Nanobody variants against an archaeal cupin

The target is a cupin type-2 domain-containing protein from Archaea: MRTDTEVYNVNDILEIMSKDGDWCCTFLQSRSMDAGVLRLKPGEDDPQSPHVNDEIYYIIKGDGFITIEGKDVPIKEGSVIFVPAKAKHKFHSNTKELIALYIFAGRDEDITS

The starting binder is a nanobody: QVQLQESGGGLVQAGGSLRLSCAASGSILKIPAMGWYRQAPGKEREQVAGIDGFGNTIYADSVKGRFTISRDNDTVYLQMNSLKPEDTAVYYCAASRFPGGDLPEGKAYWGQGTQVTVSS

Folding the sequences together gives this model.
Amino acid sequence: MRTDTEVYNVNDILEIMSKDGDWCCTFLQSRSMDAGVLRLKPGEDDPQSPHVNDEIYYIIKGDGFITIEGKDVPIKEGSVIFVPAKAKHKFHSNTKELIALYIFAGRDEDITS
Amino acid sequence: QVQLQESGGGLVQAGGSLRLSCAASGSILKIPAMGWYRQAPGKEREQVAGIDGFGNTIYADSVKGRFTISRDNDTVYLQMNSLKPEDTAVYYCAASRFPGGDLPEGKAYWGQGTQVTVSS
Repeated sequence: MRTDTEVYNVNDILEIMSKDGDWCCTFLQSRSMDAGVLRLKPGEDDPQSPHVNDEIYYIIKGDGFITIEGKDVPIKEGSVIFVPAKAKHKFHSNTKELIALYIFAGRDEDITS
Repeated sequence: QVQLQESGGGLVQAGGSLRLSCAASGSILKIPAMGWYRQAPGKEREQVAGIDGFGNTIYADSVKGRFTISRDNDTVYLQMNSLKPEDTAVYYCAASRFPGGDLPEGKAYWGQGTQVTVSS
């Protein structure tokens, strides 16, 4: 369990991603959550498969759509998206670079009684 | 630029064991997910085992109870016991900076592969 306060800046994370050419960077891993930033260029495939975790996305920049369980939902800067565990989802149809913060919730067995 | 270097492949008789290892290098960024895939001649690549960004381990049904994935920092291992001729394949290490356990070909880092051959 992490006990220290940490402060991150998304622009610093994006700079690291640009140096390595990565589409994402997970900057925080703890027992109860992982957090990171993803970046998709227009036309770039979102490679995600359903996860066992509940997820939140916050759209930092860009607009487009997310398909969740077969339903297309428009998104834009400031959108907050909850994706429940095991739901199929895919970002798509962004006409500009799409940047989102992601937060993945940990497993139930990581929670103390 | 993450580079993956596999080792430990080879020829072994049925019932034998091999231990594969894969070291990641070339980046200071976190690698929350790593896994092992294999491709037999004429077949599509399939996941054999994985460790996702939350510490979950997963195994293909065909290897459960015989194969064990483990990880030490940026090195992942696959202990393969009770090997069968059907396990013959090229084994690939894969890594992702995304915590989900899916390692899509276009966005994952892949090793060059190591041949495992199990003779009957």

The binder's CDR1 loop lies against the target's helical Ile16 and the strand running through Cys25 and Phe27. CDR2 meets the target around Asp34 and Gly106. CDR3 reaches a largely aromatic patch formed by the target's Trp23, His51, Tyr102 and Phe104, and also meets its acidic Asp20, Asp22 and Glu44.

Every structure and outcome here is computed, and no affinity has been measured. Numbering is sequential along each chain, not by an antibody scheme. All replacements are in the binder, and each variant is built from and compared with the incumbent, the best design so far.

1. How does the Lys107 to Ile variant bind compared with the incumbent? This CDR3 lysine rests against the target's Trp23 and Pro47 and forms a salt bridge with its Glu44. Prediction: more weakly, with no reliable placement on the target. Isoleucine cannot pair with the glutamate, which is the likely cost.

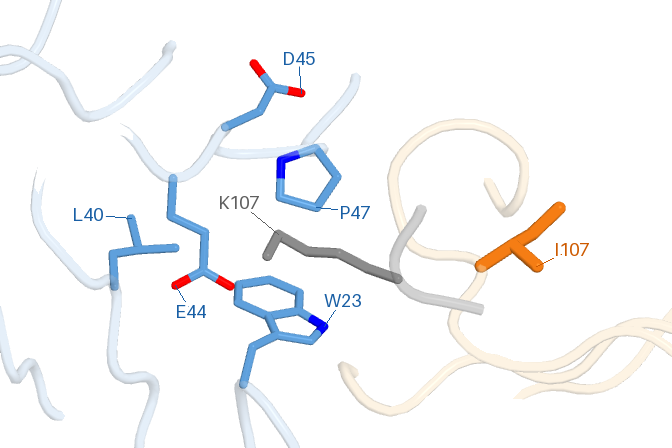
Lys107 to Ile, overlaid on the earlier pose near target Trp23, Glu44 and Pro47, with the old side chain gray, the new one orange and target residues blue. In every panel, a dashed line is a polar contact in that particular model; the discussion ignores those that don't recur across predictions.

2. Before Pro32 to Leu with Arg97 to Lys goes on an order sheet, does it hurt binding? Pro32 touches the target's Thr26, while Arg97 forms salt bridges with target Asp20 and Asp22 and touches Cys24. Prediction: yes, binding suffers, and the pose becomes uncertain. Lysine keeps the charge, so arginine's shape or proline's rigidity may be what is missed.

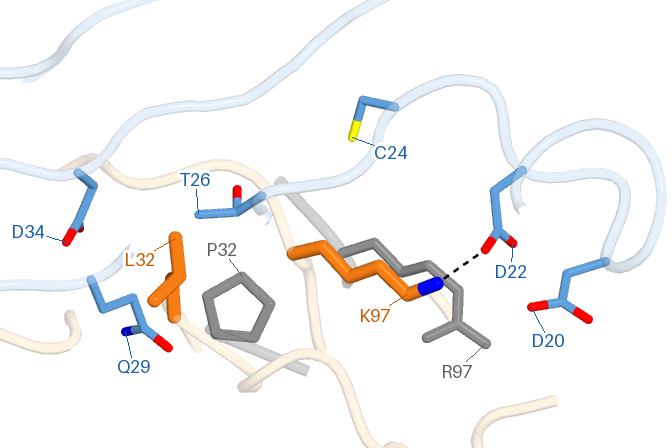
Pro32 to Leu and Arg97 to Lys near target Asp20, Asp22 and Thr26.

3. Does Arg97 to Leu weaken or strengthen binding? Besides its salt bridges, this CDR3 arginine makes a backbone hydrogen bond to the target's Thr26. Prediction: it strengthens binding, and Leu97 is carried forward. Leucine keeps that bond and sits against target Asp22. The binder's Gln1 now bonds to the backbone of target Asp20, and its Phe98 reaches target Leu38. A compact side chain may let the binder settle well enough to outweigh the lost salt bridges.

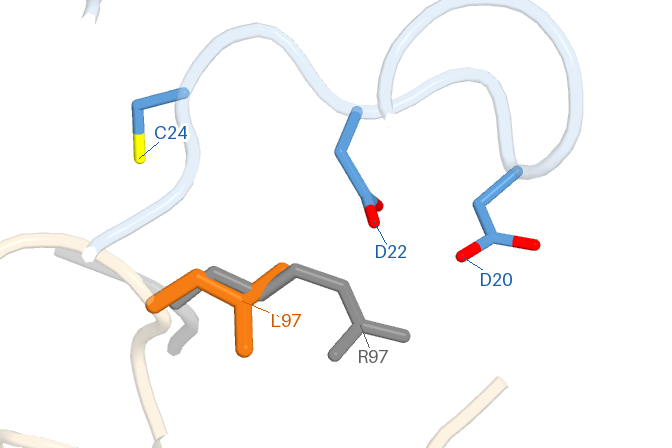
Arg97 to Leu near target Asp20, Asp22 and Cys24.

4. Where does Leu97 to Arg with Pro99 to Ile stand against the incumbent? Leu97 touches the target's Asp22, and Pro99 lies against its Asp34, Tyr102 and Phe104. Prediction: far behind, with no dependable pose. This is simply the starting design with Ile99, and the start does have a pose, so proline's ring probably matters for fit or loop shape.

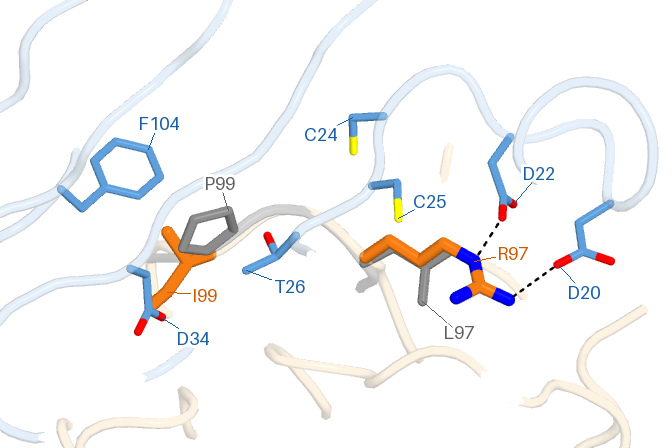
Leu97 to Arg and Pro99 to Ile near target Asp22, Asp34 and Phe104.

5. How does the variant with Phe54 to Leu and Phe98 to Tyr bind? Phe54, in CDR2, covers the target's Met33, Asp34, Ala105 and Gly106. Phe98 nestles among target Trp23, Leu38, His51, Tyr102 and Phe104. Prediction: much more weakly, and no clear complex emerges. Leucine offers less surface, and tyrosine brings a hydroxyl into a crowded pocket. Either could be responsible.

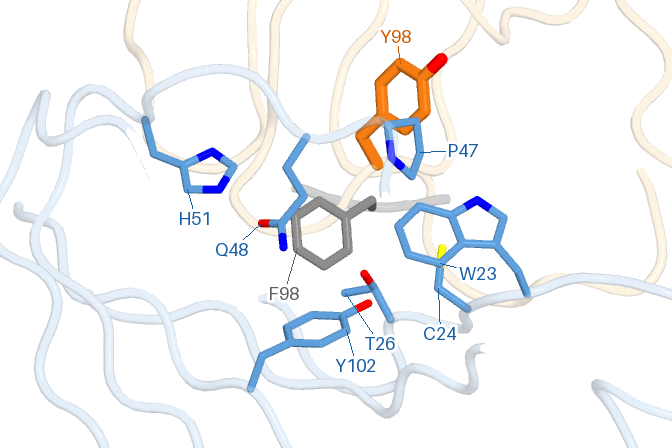
Phe98 to Tyr among target Trp23, Gln48, His51 and Tyr102.

6. Would Pro32 to Tyr with Lys107 to Leu hurt binding? The proline touches the target's Thr26, and the lysine pairs with its Glu44. Prediction: yes, badly, and the placement is unreliable. Losing the salt bridge again fits variant 1, though the bulky tyrosine may add to the damage.

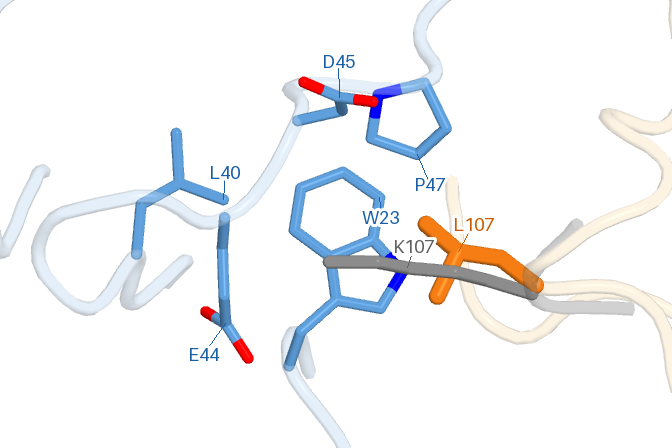
Lys107 to Leu near target Trp23, Glu44 and Pro47.

7. Does Leu97 to Phe with Gly100 to Lys strengthen or weaken binding? Leu97 sits against the target's Asp22, and Gly100 only grazes its His51, Asn53 and Phe104. Prediction: it weakens binding greatly, leaving no trustworthy pose. Both side chains grow and may crowd the interface, but their effects cannot be separated.

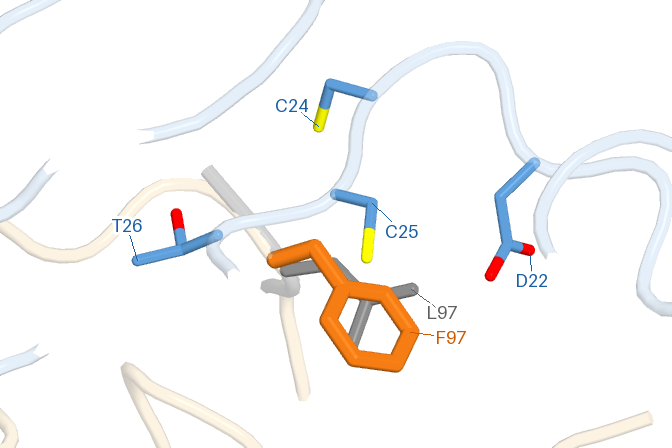
Leu97 to Phe near target Asp22, Cys24 and Thr26.

8. Where does Leu29 to Tyr stand? This CDR1 leucine lies on the target's Ile16 and Cys25. Prediction: about level with the incumbent, which stays. Tyrosine keeps both contacts and adds target Phe27, while the binder's Lys30 gains a backbone bond to target Thr26. The hydrophobic patch seems to have room for a ring, though the added contacts bring no clear gain.

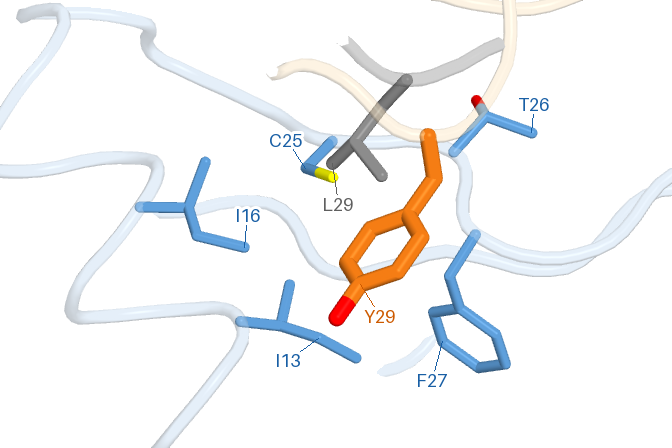
Leu29 to Tyr near target Ile13, Ile16, Cys25 and Phe27.

9. How does the Lys107 to Arg variant bind? The lysine touches the target's Trp23 and Pro47 and pairs with its Glu44. Prediction: about as the incumbent does, so lysine stays. Arginine keeps the Trp23 contact and the salt bridge, trading Pro47 for a hydrogen bond to the backbone of target Asp45. Set beside isoleucine and leucine, this suggests that a long, positive side chain is what counts.

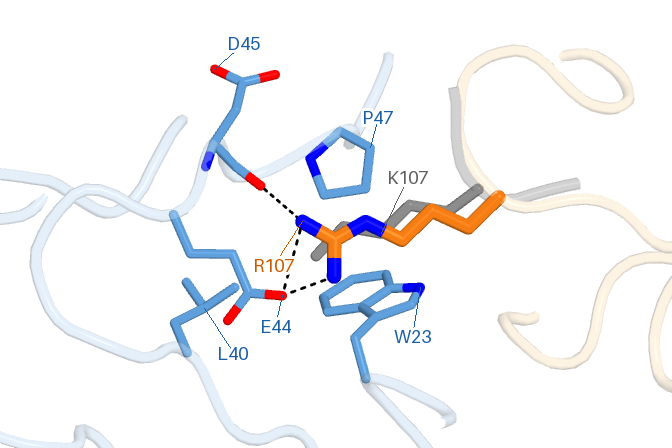
Lys107 to Arg near target Trp23, Glu44 and Asp45.

10. Before anyone orders Leu29 to Tyr with Gly100 to Asn, does the pair hurt binding? Leu29 contacts the target's Ile16 and Cys25, and Gly100 hardly reaches its His51. Prediction: no, it helps, and both are kept. Tyr29 lies on target Ile13, Cys25 and Phe27, the binder's Ile28 takes over target Ile16, and Asn100 rests on target His51. Since Tyr29 alone is neutral, the gain probably comes from asparagine filling a gap, perhaps with tyrosine's help.

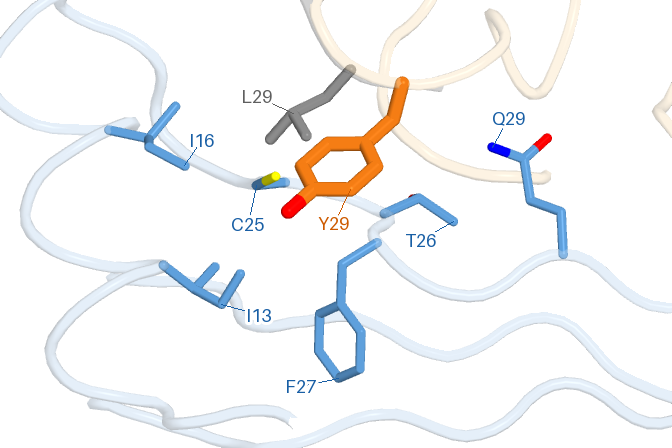
Leu29 to Tyr near target Ile13, Cys25 and Phe27.

11. Does Phe54 to Leu with Tyr109 to Lys weaken or strengthen binding? Phe54 spreads across the target's Arg31 to Asp34, Asn53 and Phe104 to Gly106. Tyr109 hydrogen-bonds to target Asp22. Prediction: it weakens binding. Lys109 forms a salt bridge with Asp22, but Leu54 touches only target Gly106 and Arg107. The shrunken footprint is a plausible cause, although neither replacement is tested alone.

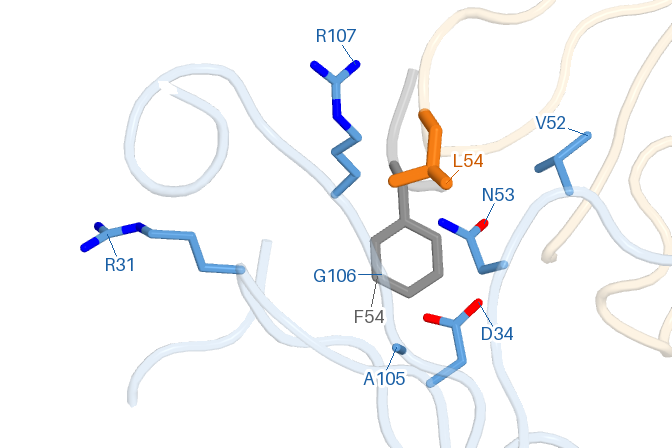
Phe54 to Leu near target Asp34, Ala105, Gly106 and Arg107.

12. Where does Gly53 to Ser stand against the incumbent? This CDR2 glycine makes no lasting contact with the target. Prediction: ahead, so Ser53 is adopted. Serine touches the target's Gln29 and hydrogen-bonds to its Asp34, while the binder's Phe54 lets go of target Arg31. A small hydroxyl appears to supply the acid with a partner while demanding little room.

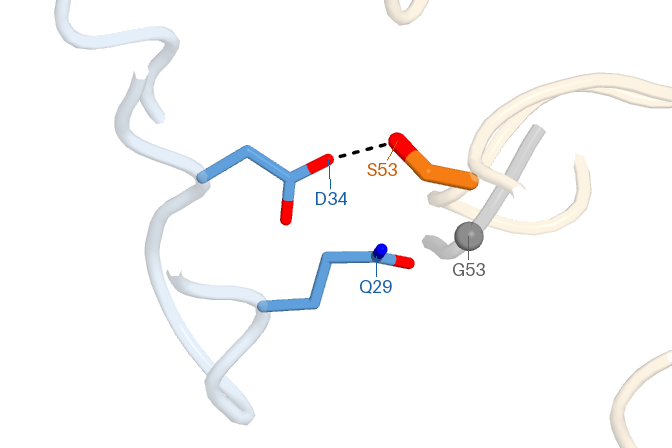
Gly53 to Ser near target Gln29 and Asp34.

13. How does the variant with Ile28 to Val and Ile31 to Ser bind? In CDR1, Ile28 leans on the target's Ile16, and Ile31 just brushes its Gln29. Prediction: more weakly. Val28 no longer holds the target, while Ser31 remains marginal. Valine may be too short to reach the helix, or the loop may miss Ile31's support.

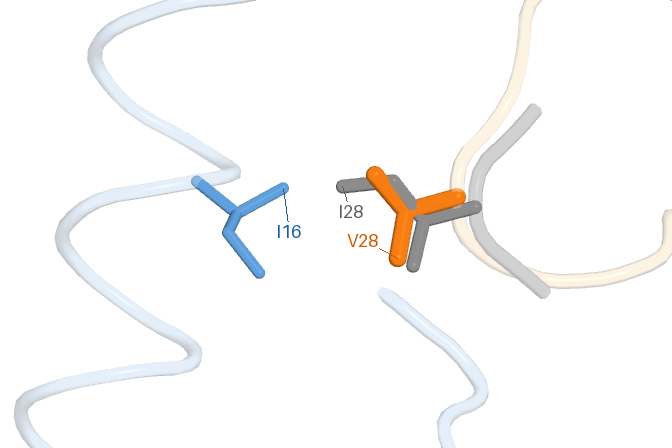
Ile28 to Val near target Ile16.

14. Would Ile28 to Phe with Phe54 to Gln hurt binding? Ile28 touches the target's Ile16, and Phe54 covers its Met33, Asp34, Asn53 and Phe104 to Gly106. Prediction: yes, severely, with no convincing pose. Glutamine lacks the broad, flat face that seems to suit position 54, but the larger Phe28 could also clash.

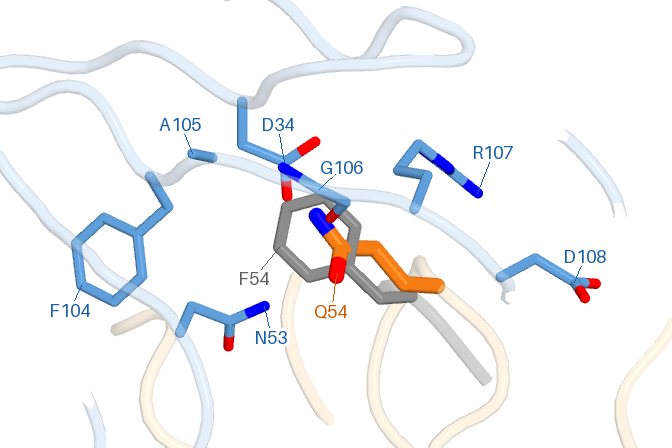
Phe54 to Gln, overlaid on the earlier pose near target Asp34, Phe104 and Gly106.

15. Does Leu97 to Pro strengthen or weaken binding? Leucine touches the target's Asp22 and bonds through its backbone to target Thr26. Prediction: it weakens binding sharply. Proline keeps that bond but touches target Cys24 instead of Asp22. The binder's Tyr29 shifts from target Ile13 and Phe27 toward Ile16 and Asp22, and its Gln1 loses a bond to target Asp20. Proline's constrained backbone may unsettle the fit well beyond its own position.

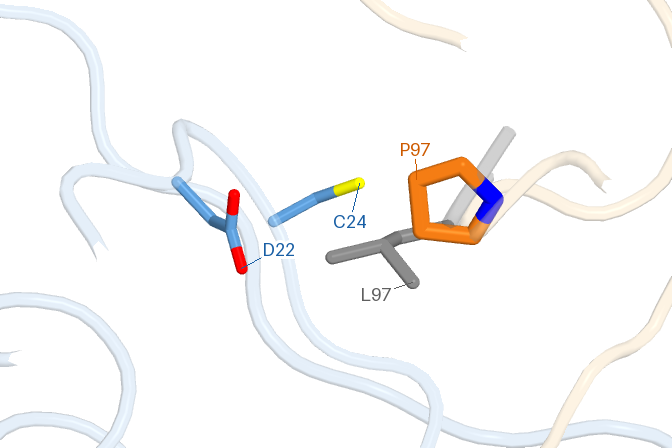
Leu97 to Pro near target Asp22 and Cys24.

16. Where does Ile31 to Leu with Leu97 to Asp stand? Ile31 skims the target's Gln29, and Leu97 lies against its Asp22. Prediction: far behind the incumbent. Leu31 stays peripheral, while Asp97 puts a negative charge beside target Asp22. Backbone bonds to target Thr26 persist, but the binder's Gln1 loses its bonds to target Asp20. Repulsion is the likeliest explanation, though Leu31 may contribute.

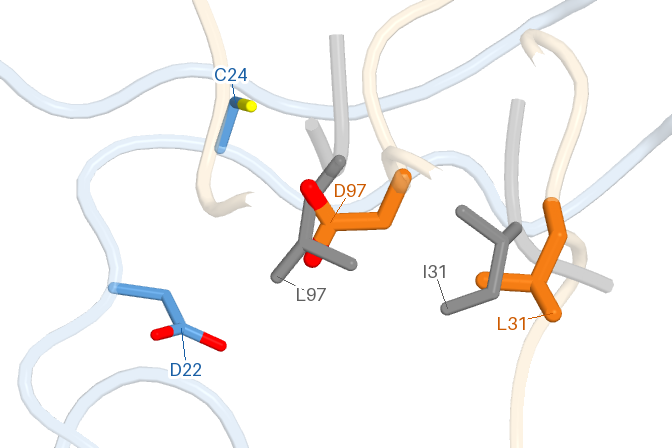
Ile31 to Leu and Leu97 to Asp near target Asp22 and Cys24.

17. How does the variant with Asp102 to Arg and Ala108 to Val bind? In CDR3, Asp102 hydrogen-bonds to the target's Ser49, and Ala108 has no regular contact. Prediction: more tightly, and both are retained. Arg102 touches Ser49 without the hydrogen bond, Val108 stays off the target, and the binder's Asn100 gains a bond to the backbone of target Pro50. The contacts explain little. A positive charge may suit this acidic target, or valine may steady the loop.

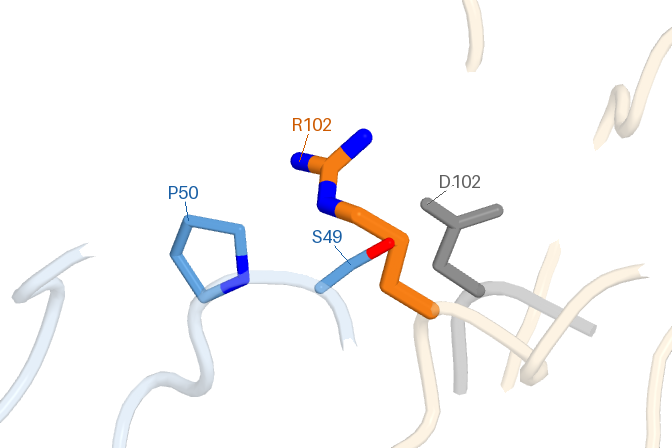
Asp102 to Arg near target Ser49 and Pro50.

The best design overall is variant 17: QVQLQESGGGLVQAGGSLRLSCAASGSIYKIPAMGWYRQAPGKEREQVAGIDSFGNTIYADSVKGRFTISRDNDTVYLQMNSLKPEDTAVYYCAASLFPNGRLPEGKVYWGQGTQVTVSS

It carries Leu29 to Tyr, Gly53 to Ser, Arg97 to Leu, Gly100 to Asn, Asp102 to Arg and Ala108 to Val. It is predicted to bind far better than the start, although its modelled interface is only moderately certain.

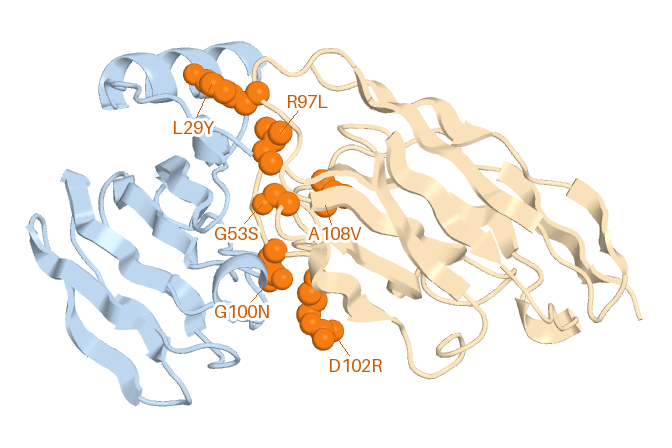
The final complex, with the target pale blue, the binder pale orange and side chains that differ from the start as orange spheres.

What does this target want from a binder? The predictions favor a hydrophobic core, with the binder's Phe98 and Pro99 against target Tyr102 and Phe104, and its Phe54 spread over target Asp34, Ala105 and Gly106. In CDR1 they favor Ile28 on the target's helix, leucine or tyrosine at 29, and Pro32 by target Thr26. Support for positions 28, 32, 54 and 98 comes only from paired replacements.

Around that core, they favor small polar side chains in place of the binder's glycines: Ser53 for target Asp34 and Asn100 for target His51. Binder position 107 calls for lysine or arginine facing target Glu44, whereas at 97 neutral leucine beats arginine despite the nearby acids. Arg102 and Val108 are supported only together.

The predictions argue against an aliphatic residue at binder position 107, proline at 97 and isoleucine at 99. With less certainty, they also discourage an acid or aromatic ring at 97 and giving up either core phenylalanine.